The target was 7,8-dihydroneopterin aldolase from Propionibacterium.

Target sequence: MPGKLVPGRTRIVVNGLRVMARHGVLPGERVEEQPFVIDVELIVDEPDADELSRAVSYADIARRAVRQVETAPVNLIETLAARIADSCRELPGIHAVAVCVHKPQAPIGFPFQDVSVTVVRDSGNTEQPA

Starting minibinder sequence: GAAERQGERYLARLRELVRETRSAAQLRFILRLYRAVFAHARKRRASGEPDPGETPEDAALLEWFLDNEARFQVAFAEGERRVAELEQ

Predicted structure:
């Protein structure tokens, strides 16, 4: 769970964004598409009024995540998760973000249901790290 | 150089996956992934056009694959026998 959910904050979750892309370390993974599934969880400020301009848009979260998956291939899904998390942190009022990237067709050589990696970004209680 | 070292790692990894994979479906997928590189490399060589965003190391690696294809074909044959065994 990224960040602490305290009064005045809310949790937004977008689960199950399925995107076809070419990430991976095996040579054919850059040639053939495979599915990736993205889950994003944010801790943000509660909107102070019932207006879209006062809320973090879950459509914007989804758009950012999908765009990051569709851009330049990377070797590790850790890198992809970090890239998505860093993009989502640019939204206003973000206190924390967790991104889980699933790679259900990972070519690991064993039967399995899923493979995933989660990256967390939060500011903690210290604001200005160098 | 660096392309040769990376290519050797890919071949060693393929040999390892052929020995260790316990799922026919996974092994077929792995073999397809490796074979796709050769189809891609041949198309690139024939066209003479670099891939978008291609580095000199990427190009050298593709040429290395083509130069060493016979070694991969041995592993592919072993992989196909293993797939048949796993399907029994």
């Amino acid at each position: 769970m990224p960040g602490k959910l305290v009064p005045g904050r809310t949790r937004i979750v977008v689960n199950g964004l399925r995107v076809m892309a070419r990430h991976g370390v095996l040579p054919g993974e850059r040639v053939e598409e495979q599915p990736f599934v993205i889950d994003v969880e944010l801790i943000v400020d509660e909107p102070d009024a019932d207006e879209l301009s006062r809320a973090v848009s879950y459509a914007d979260i989804a758009r950012r995540a999908v765009r990051q998956v569709e851009t330049a291939p990377v070797n590790l899904i850790e890198t992809l998760a970090a890239r998505i998390a860093d993009s989502c942190r640019e939204l206003p009022g973000i206190h924390a973000v967790a991104v889980c990237v699933h790679k259900p067709q990972a070519p690991i050589g064993f039967p399995f249901q899923d493979v995933s990696v989660t990256v967390v970004r939060d500011s903690g209680n210290t604001e200005q790290p160098a | 150089g660096a392309a040769e070292r990376q290519g050797e790692r890919y071949l060693a990894r393929l040999r390892e996956l052929v020995r260790e994979t316990r799922s026919a479906a996974q092994l077929r997928f792995i073999l397809r992934l490796y074979r796709a590189v050769f189809a891609h490399a041949r198309k690139r060589r024939a066209s003479g056009e670099p891939d978008p965003g291609e580095t000199p190391e990427d190009a050298a690696l593709l040429e290395w694959f083509l130069d060493n294809e016979a070694r991969f074909q041995v592993a592919f044959a072993e992989g196909e026998r293993r797939v048949a065994e796993l399907e029994q």

All structures and effects described here were predicted by computation, and none was confirmed by experiment.

The first step, Tyr10Asn in the binder's first helix, left predicted affinity level with that of the reference, meaning the best design so far. Tyr10 had rested against target Pro27 and formed a hydrogen bond to the backbone of target Val25. The shorter asparagine kept the proline contact but lost the bond, while binder Tyr34 came to touch target Leu26, perhaps in compensation. The starting design remained the reference.

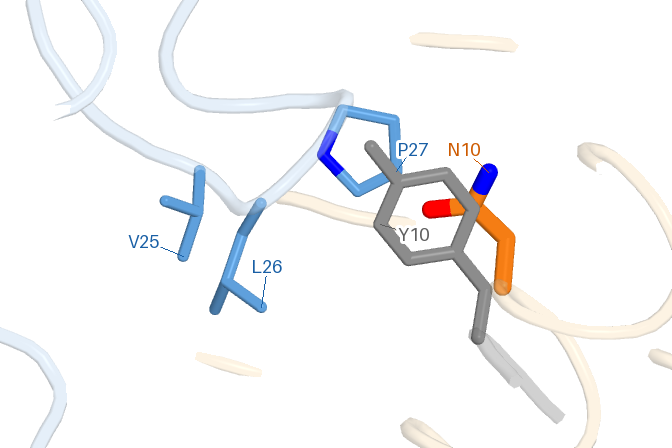
Tyr10Asn, with the old side chain in gray, the new one in orange, and target Val25, Leu26 and Pro27 in blue. Only one of the repeated predictions is pictured each time, with dashes for its possible hydrogen bonds; the description keeps to bonds found in a majority of the models.

Computed binding also held steady with Phe29Pro + Ala36Ile, both in the second helix. Proline gave up the phenylalanine's contacts with target Gln105 and Pro107, and binder Arg22 and Gln26 lost hydrogen bonds to the backbone of the same target loop. Isoleucine, however, reached target Gly28 and Val31 as well as the Glu32 that alanine had touched, and binder Gln26 and Tyr34 found additional packing. Gains and losses may have cancelled, and neither mutation was kept.

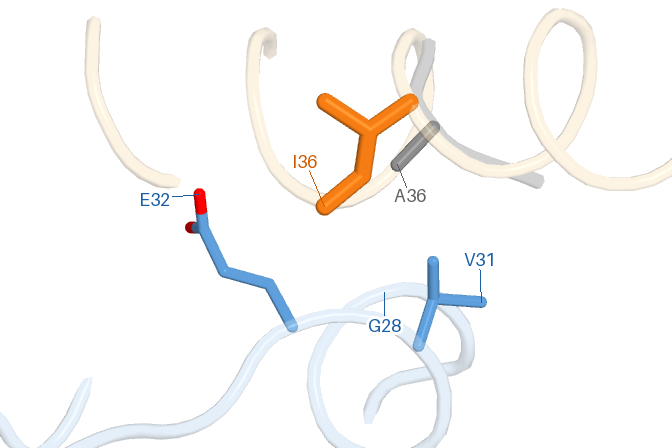
Ala36Ile beside target Gly28, Val31 and Glu32.

With Phe29Tyr, predicted affinity rose. The tyrosine ring lay against target Gln105 and Pro107 just as the phenylalanine had, so no new contact accounted for the gain. One possibility is that a hydroxyl suited the partly polar surroundings while the ring continued to cover the proline. This design became the reference.

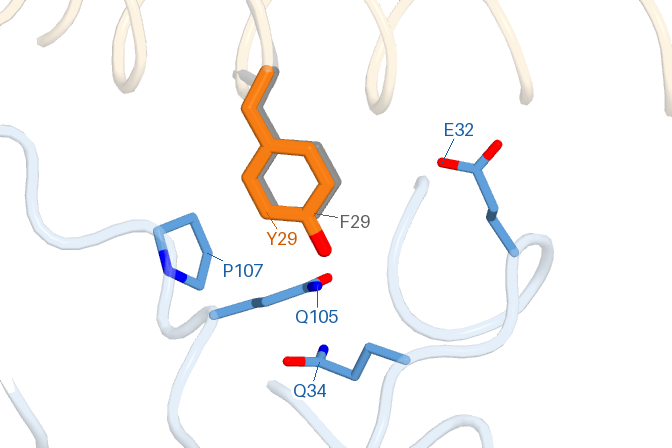
Phe29Tyr among target Glu32, Gln34, Gln105 and Pro107.

Gly1Ser, at the binder's amino terminus, made no appreciable difference to computed binding. Neither residue had a lasting contact with the target, which left the added hydroxyl without an evident partner there. The reference kept its glycine.

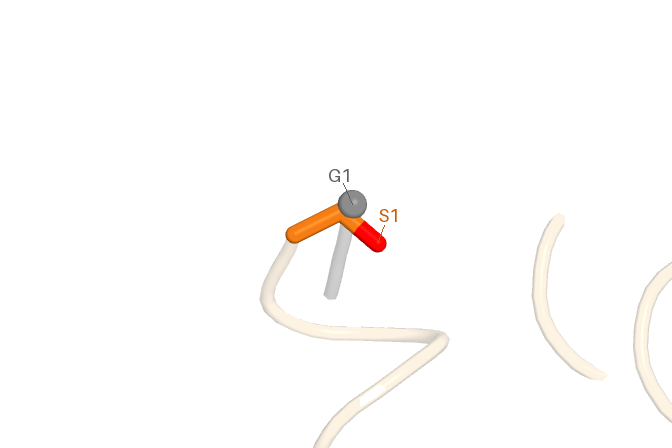
Gly1Ser, with no target residue near enough to be shown.

Ser23Phe, in the loop between the first two helices, was predicted to diminish binding. The small serine had sat against target Pro111, whereas the mutant could not be placed on the target with confidence. A bulky ring may have been too much for a site where the two chains approached closely, although no dependable structure was available to show a clash. Ser23 was retained.

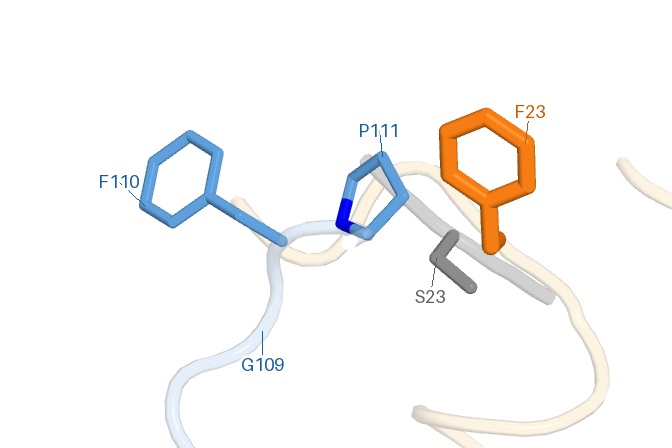
Ser23Phe next to target Gly109, Phe110 and Pro111.

The next step, Arg35Leu, left predicted affinity essentially unchanged. Although position 35 belonged to the second helix, which supplied much of the interface, neither arginine nor leucine engaged the target consistently. The positive charge there seemed to matter little for recognition, and the mutation was set aside.

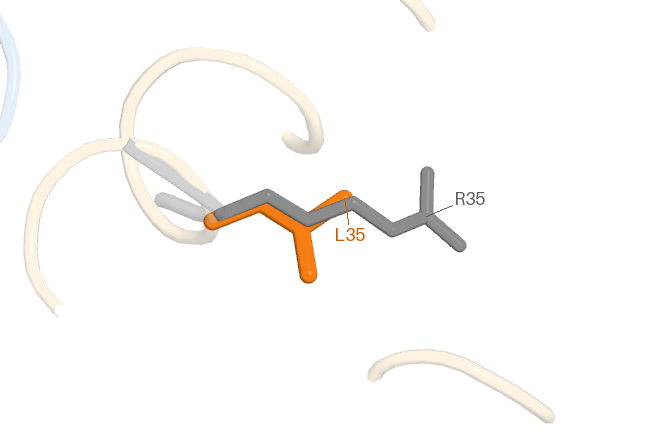
Arg35Leu, with no part of the target close enough to appear.

Computed binding went down with Leu17Val + Arg32Lys. In the first helix, Leu17 had made a hydrophobic contact with target Leu26 that the shorter valine did not maintain. In the second, Arg32 had formed a salt bridge with target Glu32, and lysine lost it despite carrying the same charge, perhaps for want of arginine's reach and broad guanidinium group. Binder Tyr34 also left target Pro27, though binder Tyr10 gained a hydrogen bond to the backbone of target Val25. Either of these conservative mutations could have caused the decline, and both were discarded.

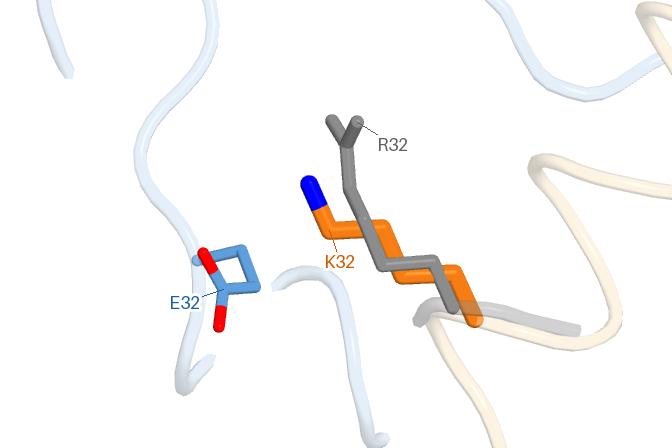
Binder mutation Arg32Lys opposite target Glu32.

Tyr29Arg was predicted neither to boost nor to diminish binding. The ring's packing against target Gln105 and Pro107 gave way to hydrogen bonds with target Gln34 and the Gln105 backbone, and a main-chain hydrogen bond appeared between binder Leu33 and target Gly28. Polar bonding could apparently stand in for aromatic packing here, but it brought no advantage, and Tyr29 stayed.

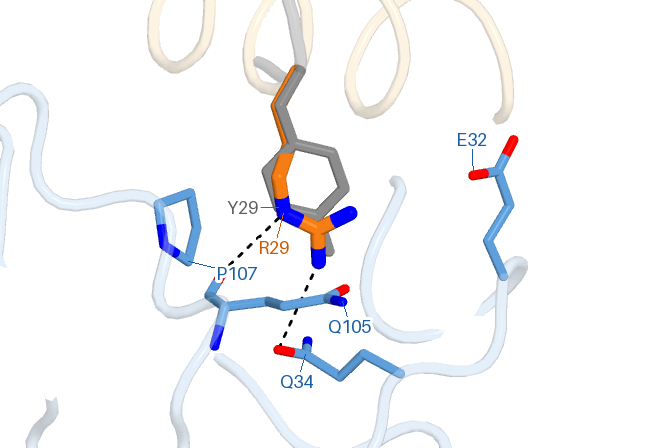
Tyr29Arg with target Glu32, Gln34, Gln105 and Pro107.

Predicted affinity fell when Thr21Phe was introduced into the loop after the first helix. Threonine had touched only target Gly109, while phenylalanine spread over Pro107 and Ile108 as well. At the same time, binder Leu33 lost its own contact with Pro107. The ring may have disturbed the seating of the second helix, so that a wider footprint at one position meant a poorer fit overall. It was not carried forward.

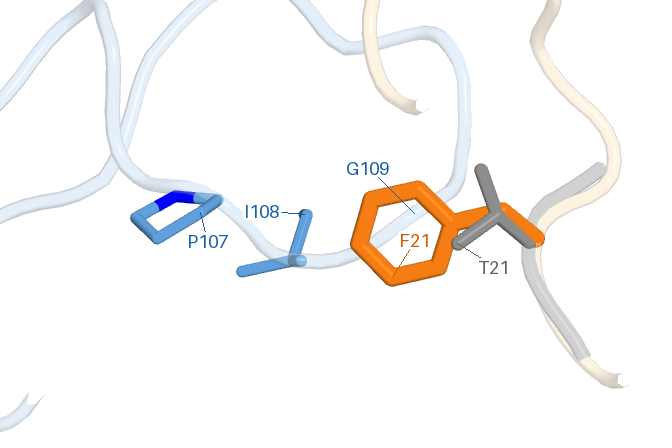
Thr21Phe alongside target Pro107, Ile108 and Gly109.

At the same position, Thr21Ser was predicted to boost binding. Serine preserved the contact with target Gly109, and nearby binder Ser23 gained a main-chain hydrogen bond to that glycine. Because glycine has no side chain, a partner can come very near its backbone, and removing threonine's methyl group plausibly let the binder loop settle there. This reading also fitted the decline with phenylalanine. Ser21 joined Tyr29 in the reference.

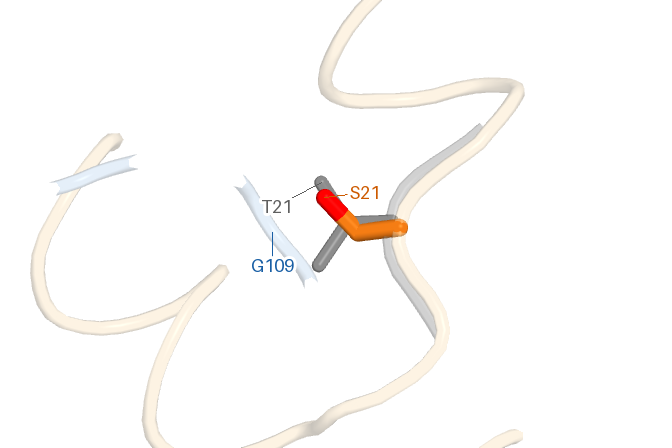
Thr21Ser and target Gly109.

Ser21Tyr + Arg22Tyr sent computed binding sharply down. In the reference, Ser21 had touched target Gly109, while binder Arg22 had bonded to that glycine through its backbone and leaned on target Phe110. No reliable bound arrangement emerged for the double mutant. Crowding by two rings would agree with the earlier results at positions 21 and 23, but the share of each tyrosine could not be separated. The pair was rejected.

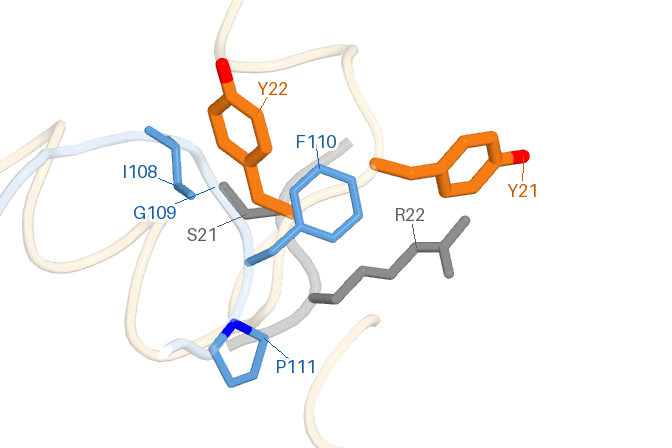
Ser21Tyr + Arg22Tyr near target Ile108, Gly109, Phe110 and Pro111.

With Arg22Phe + Arg32Gly + His40Phe, predicted affinity fell steeply. Phe22 preserved the backbone bond to target Gly109 and the contact with Phe110, and Phe40 met target Val31 as histidine had. The visible losses centred on target Glu32, which was deprived of both its salbridge partner and its contact with binder Leu33. Glycine also tends to loosen a helix, making Arg32Gly the likeliest cause, although it was never tested alone. The reference was unchanged.

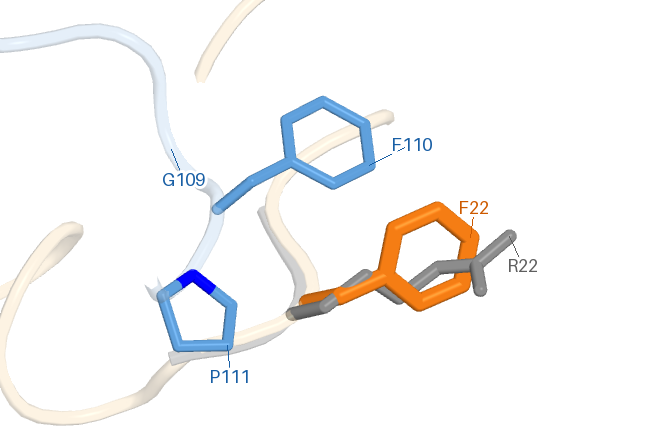
Binder mutation Arg22Phe beside target Gly109, Phe110 and Pro111.

The step that combined Tyr10Asn + Leu62Gly + Phe72Leu made computed binding go up. Asn10 touched target Pro27 as tyrosine had, and positions 62 and 72, in the third helix, had no persistent target contact before or after. The new interactions arose elsewhere: binder Asp51 formed a salt bridge with target Arg22, and binder Asp58 packed against target Arg30 and paired with its charge. A shift of the third helix and the preceding loop may have brought these aspartates within reach. Tyr10Asn alone had been neutral in the starting design, and no single mutation could be credited. All three entered the reference.

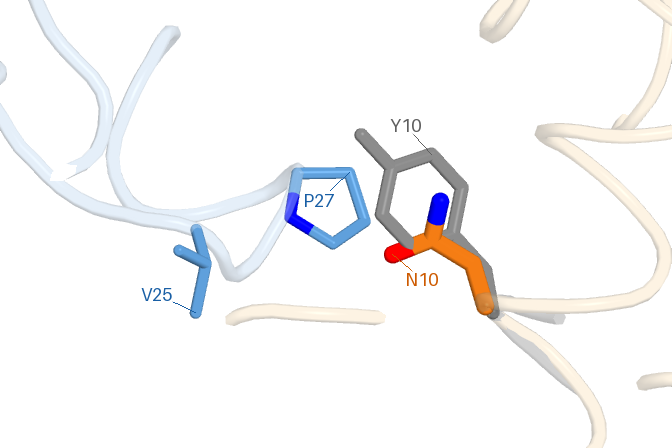
Tyr10Asn with target Val25 and Pro27.

Ala70Pro had no clear effect on predicted affinity. Neither residue at this third-helix position made a stable contact with the target. Proline usually strains a helix, but any distortion here seemed not to matter at the interface. Alanine was kept.

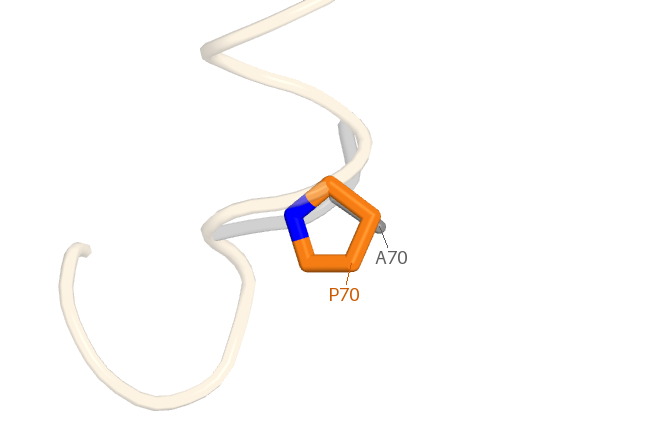
Ala70Pro, too far from the target for any of its residues to be drawn.

After Arg13Lys + Asp58Pro, computed binding stayed about where it was. Lys13 only grazed target Leu26, against which arginine had packed, and Pro58 lost both the packing and the salt bridge with target Arg30. Binder Phe65 also parted from target Pro27. The contacts did not explain why these losses cost so little, though the result suggested that the Asp58 bridge was dispensable. Neither mutation was adopted.

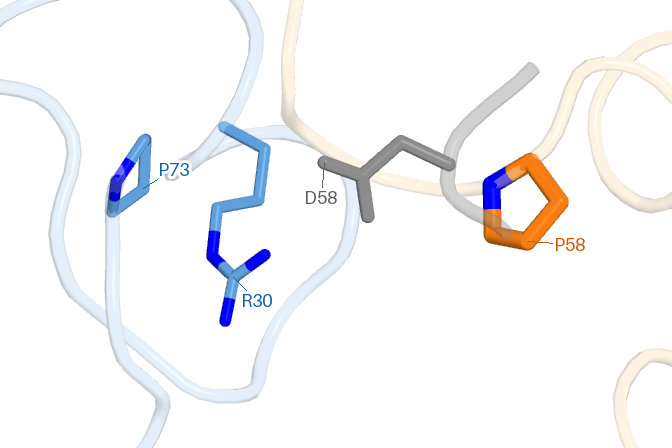
Asp58Pro near target Arg30 and Pro73.

Predicted affinity rose with Gly1Ser + Leu61Asn. Position 1 still had no lasting target contact, and in the third helix asparagine gave up the contact that Leu61 had made with target Pro27. The earlier neutral result for Gly1Ser pointed tentatively to Leu61Asn, but that test had used a different reference, and the contacts offered no reason for the gain. Both mutations were kept.

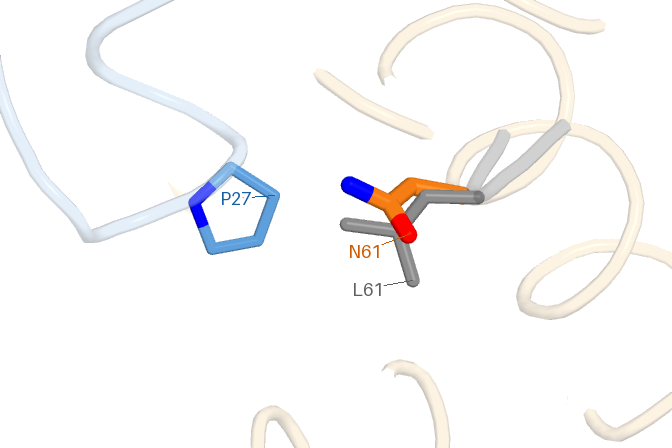
Leu61Asn and target Pro27.

That design was the best overall, carrying Gly1Ser + Tyr10Asn + Thr21Ser + Phe29Tyr + Leu61Asn + Leu62Gly + Phe72Leu. Its predicted binding was far better than that of the starting design, and its interface was modelled with confidence.

Final minibinder sequence: SAAERQGERNLARLRELVRESRSAAQLRYILRLYRAVFAHARKRRASGEPDPGETPEDAANGEWFLDNEARLQVAFAEGERRVAELEQ

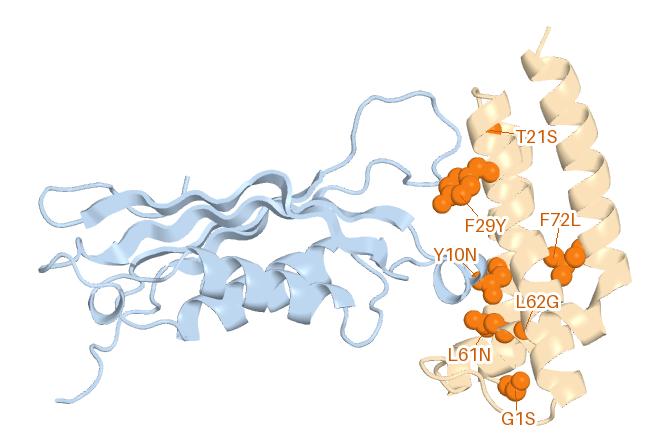
The whole final complex, with the target in pale blue, the binder in pale orange and the side chains that differ from the start as orange spheres.

Taken together, the predictions favored a binder that fitted closely against the backbone of the target loop from Ala106 to Phe110. Binder Arg22 and Ser23 bonded to Gly109 through their main chains, and binder Gln26 bonded to the backbones of Ala106, Ile108 and Gly109. Serine was preferred at positions 21 and 23, and every design with an aromatic ring at either fared worse. Binder Tyr29, Ile30 and Leu33 covered target Pro107, and position 29 did best with a large side chain bearing a polar end, either tyrosine or arginine.

On the target stretch from Leu26 to Glu32, the favored design offered a largely hydrophobic surface, with binder Leu17, Tyr34, Val37 and Phe65 around Leu26 and Pro27, while asparagine was acceptable at positions 10 and 61. Binder Asp51 and Asp58 met target arginines, though the Asp58 pairing appeared optional. Binder Arg32 seemed harder to replace, since both combinations that removed its bridge to target Glu32 lowered predicted affinity. The predictions thus favored keeping arginine at 32 and leucine at 17, covering both target prolines, and avoiding bulk at 21 and 23.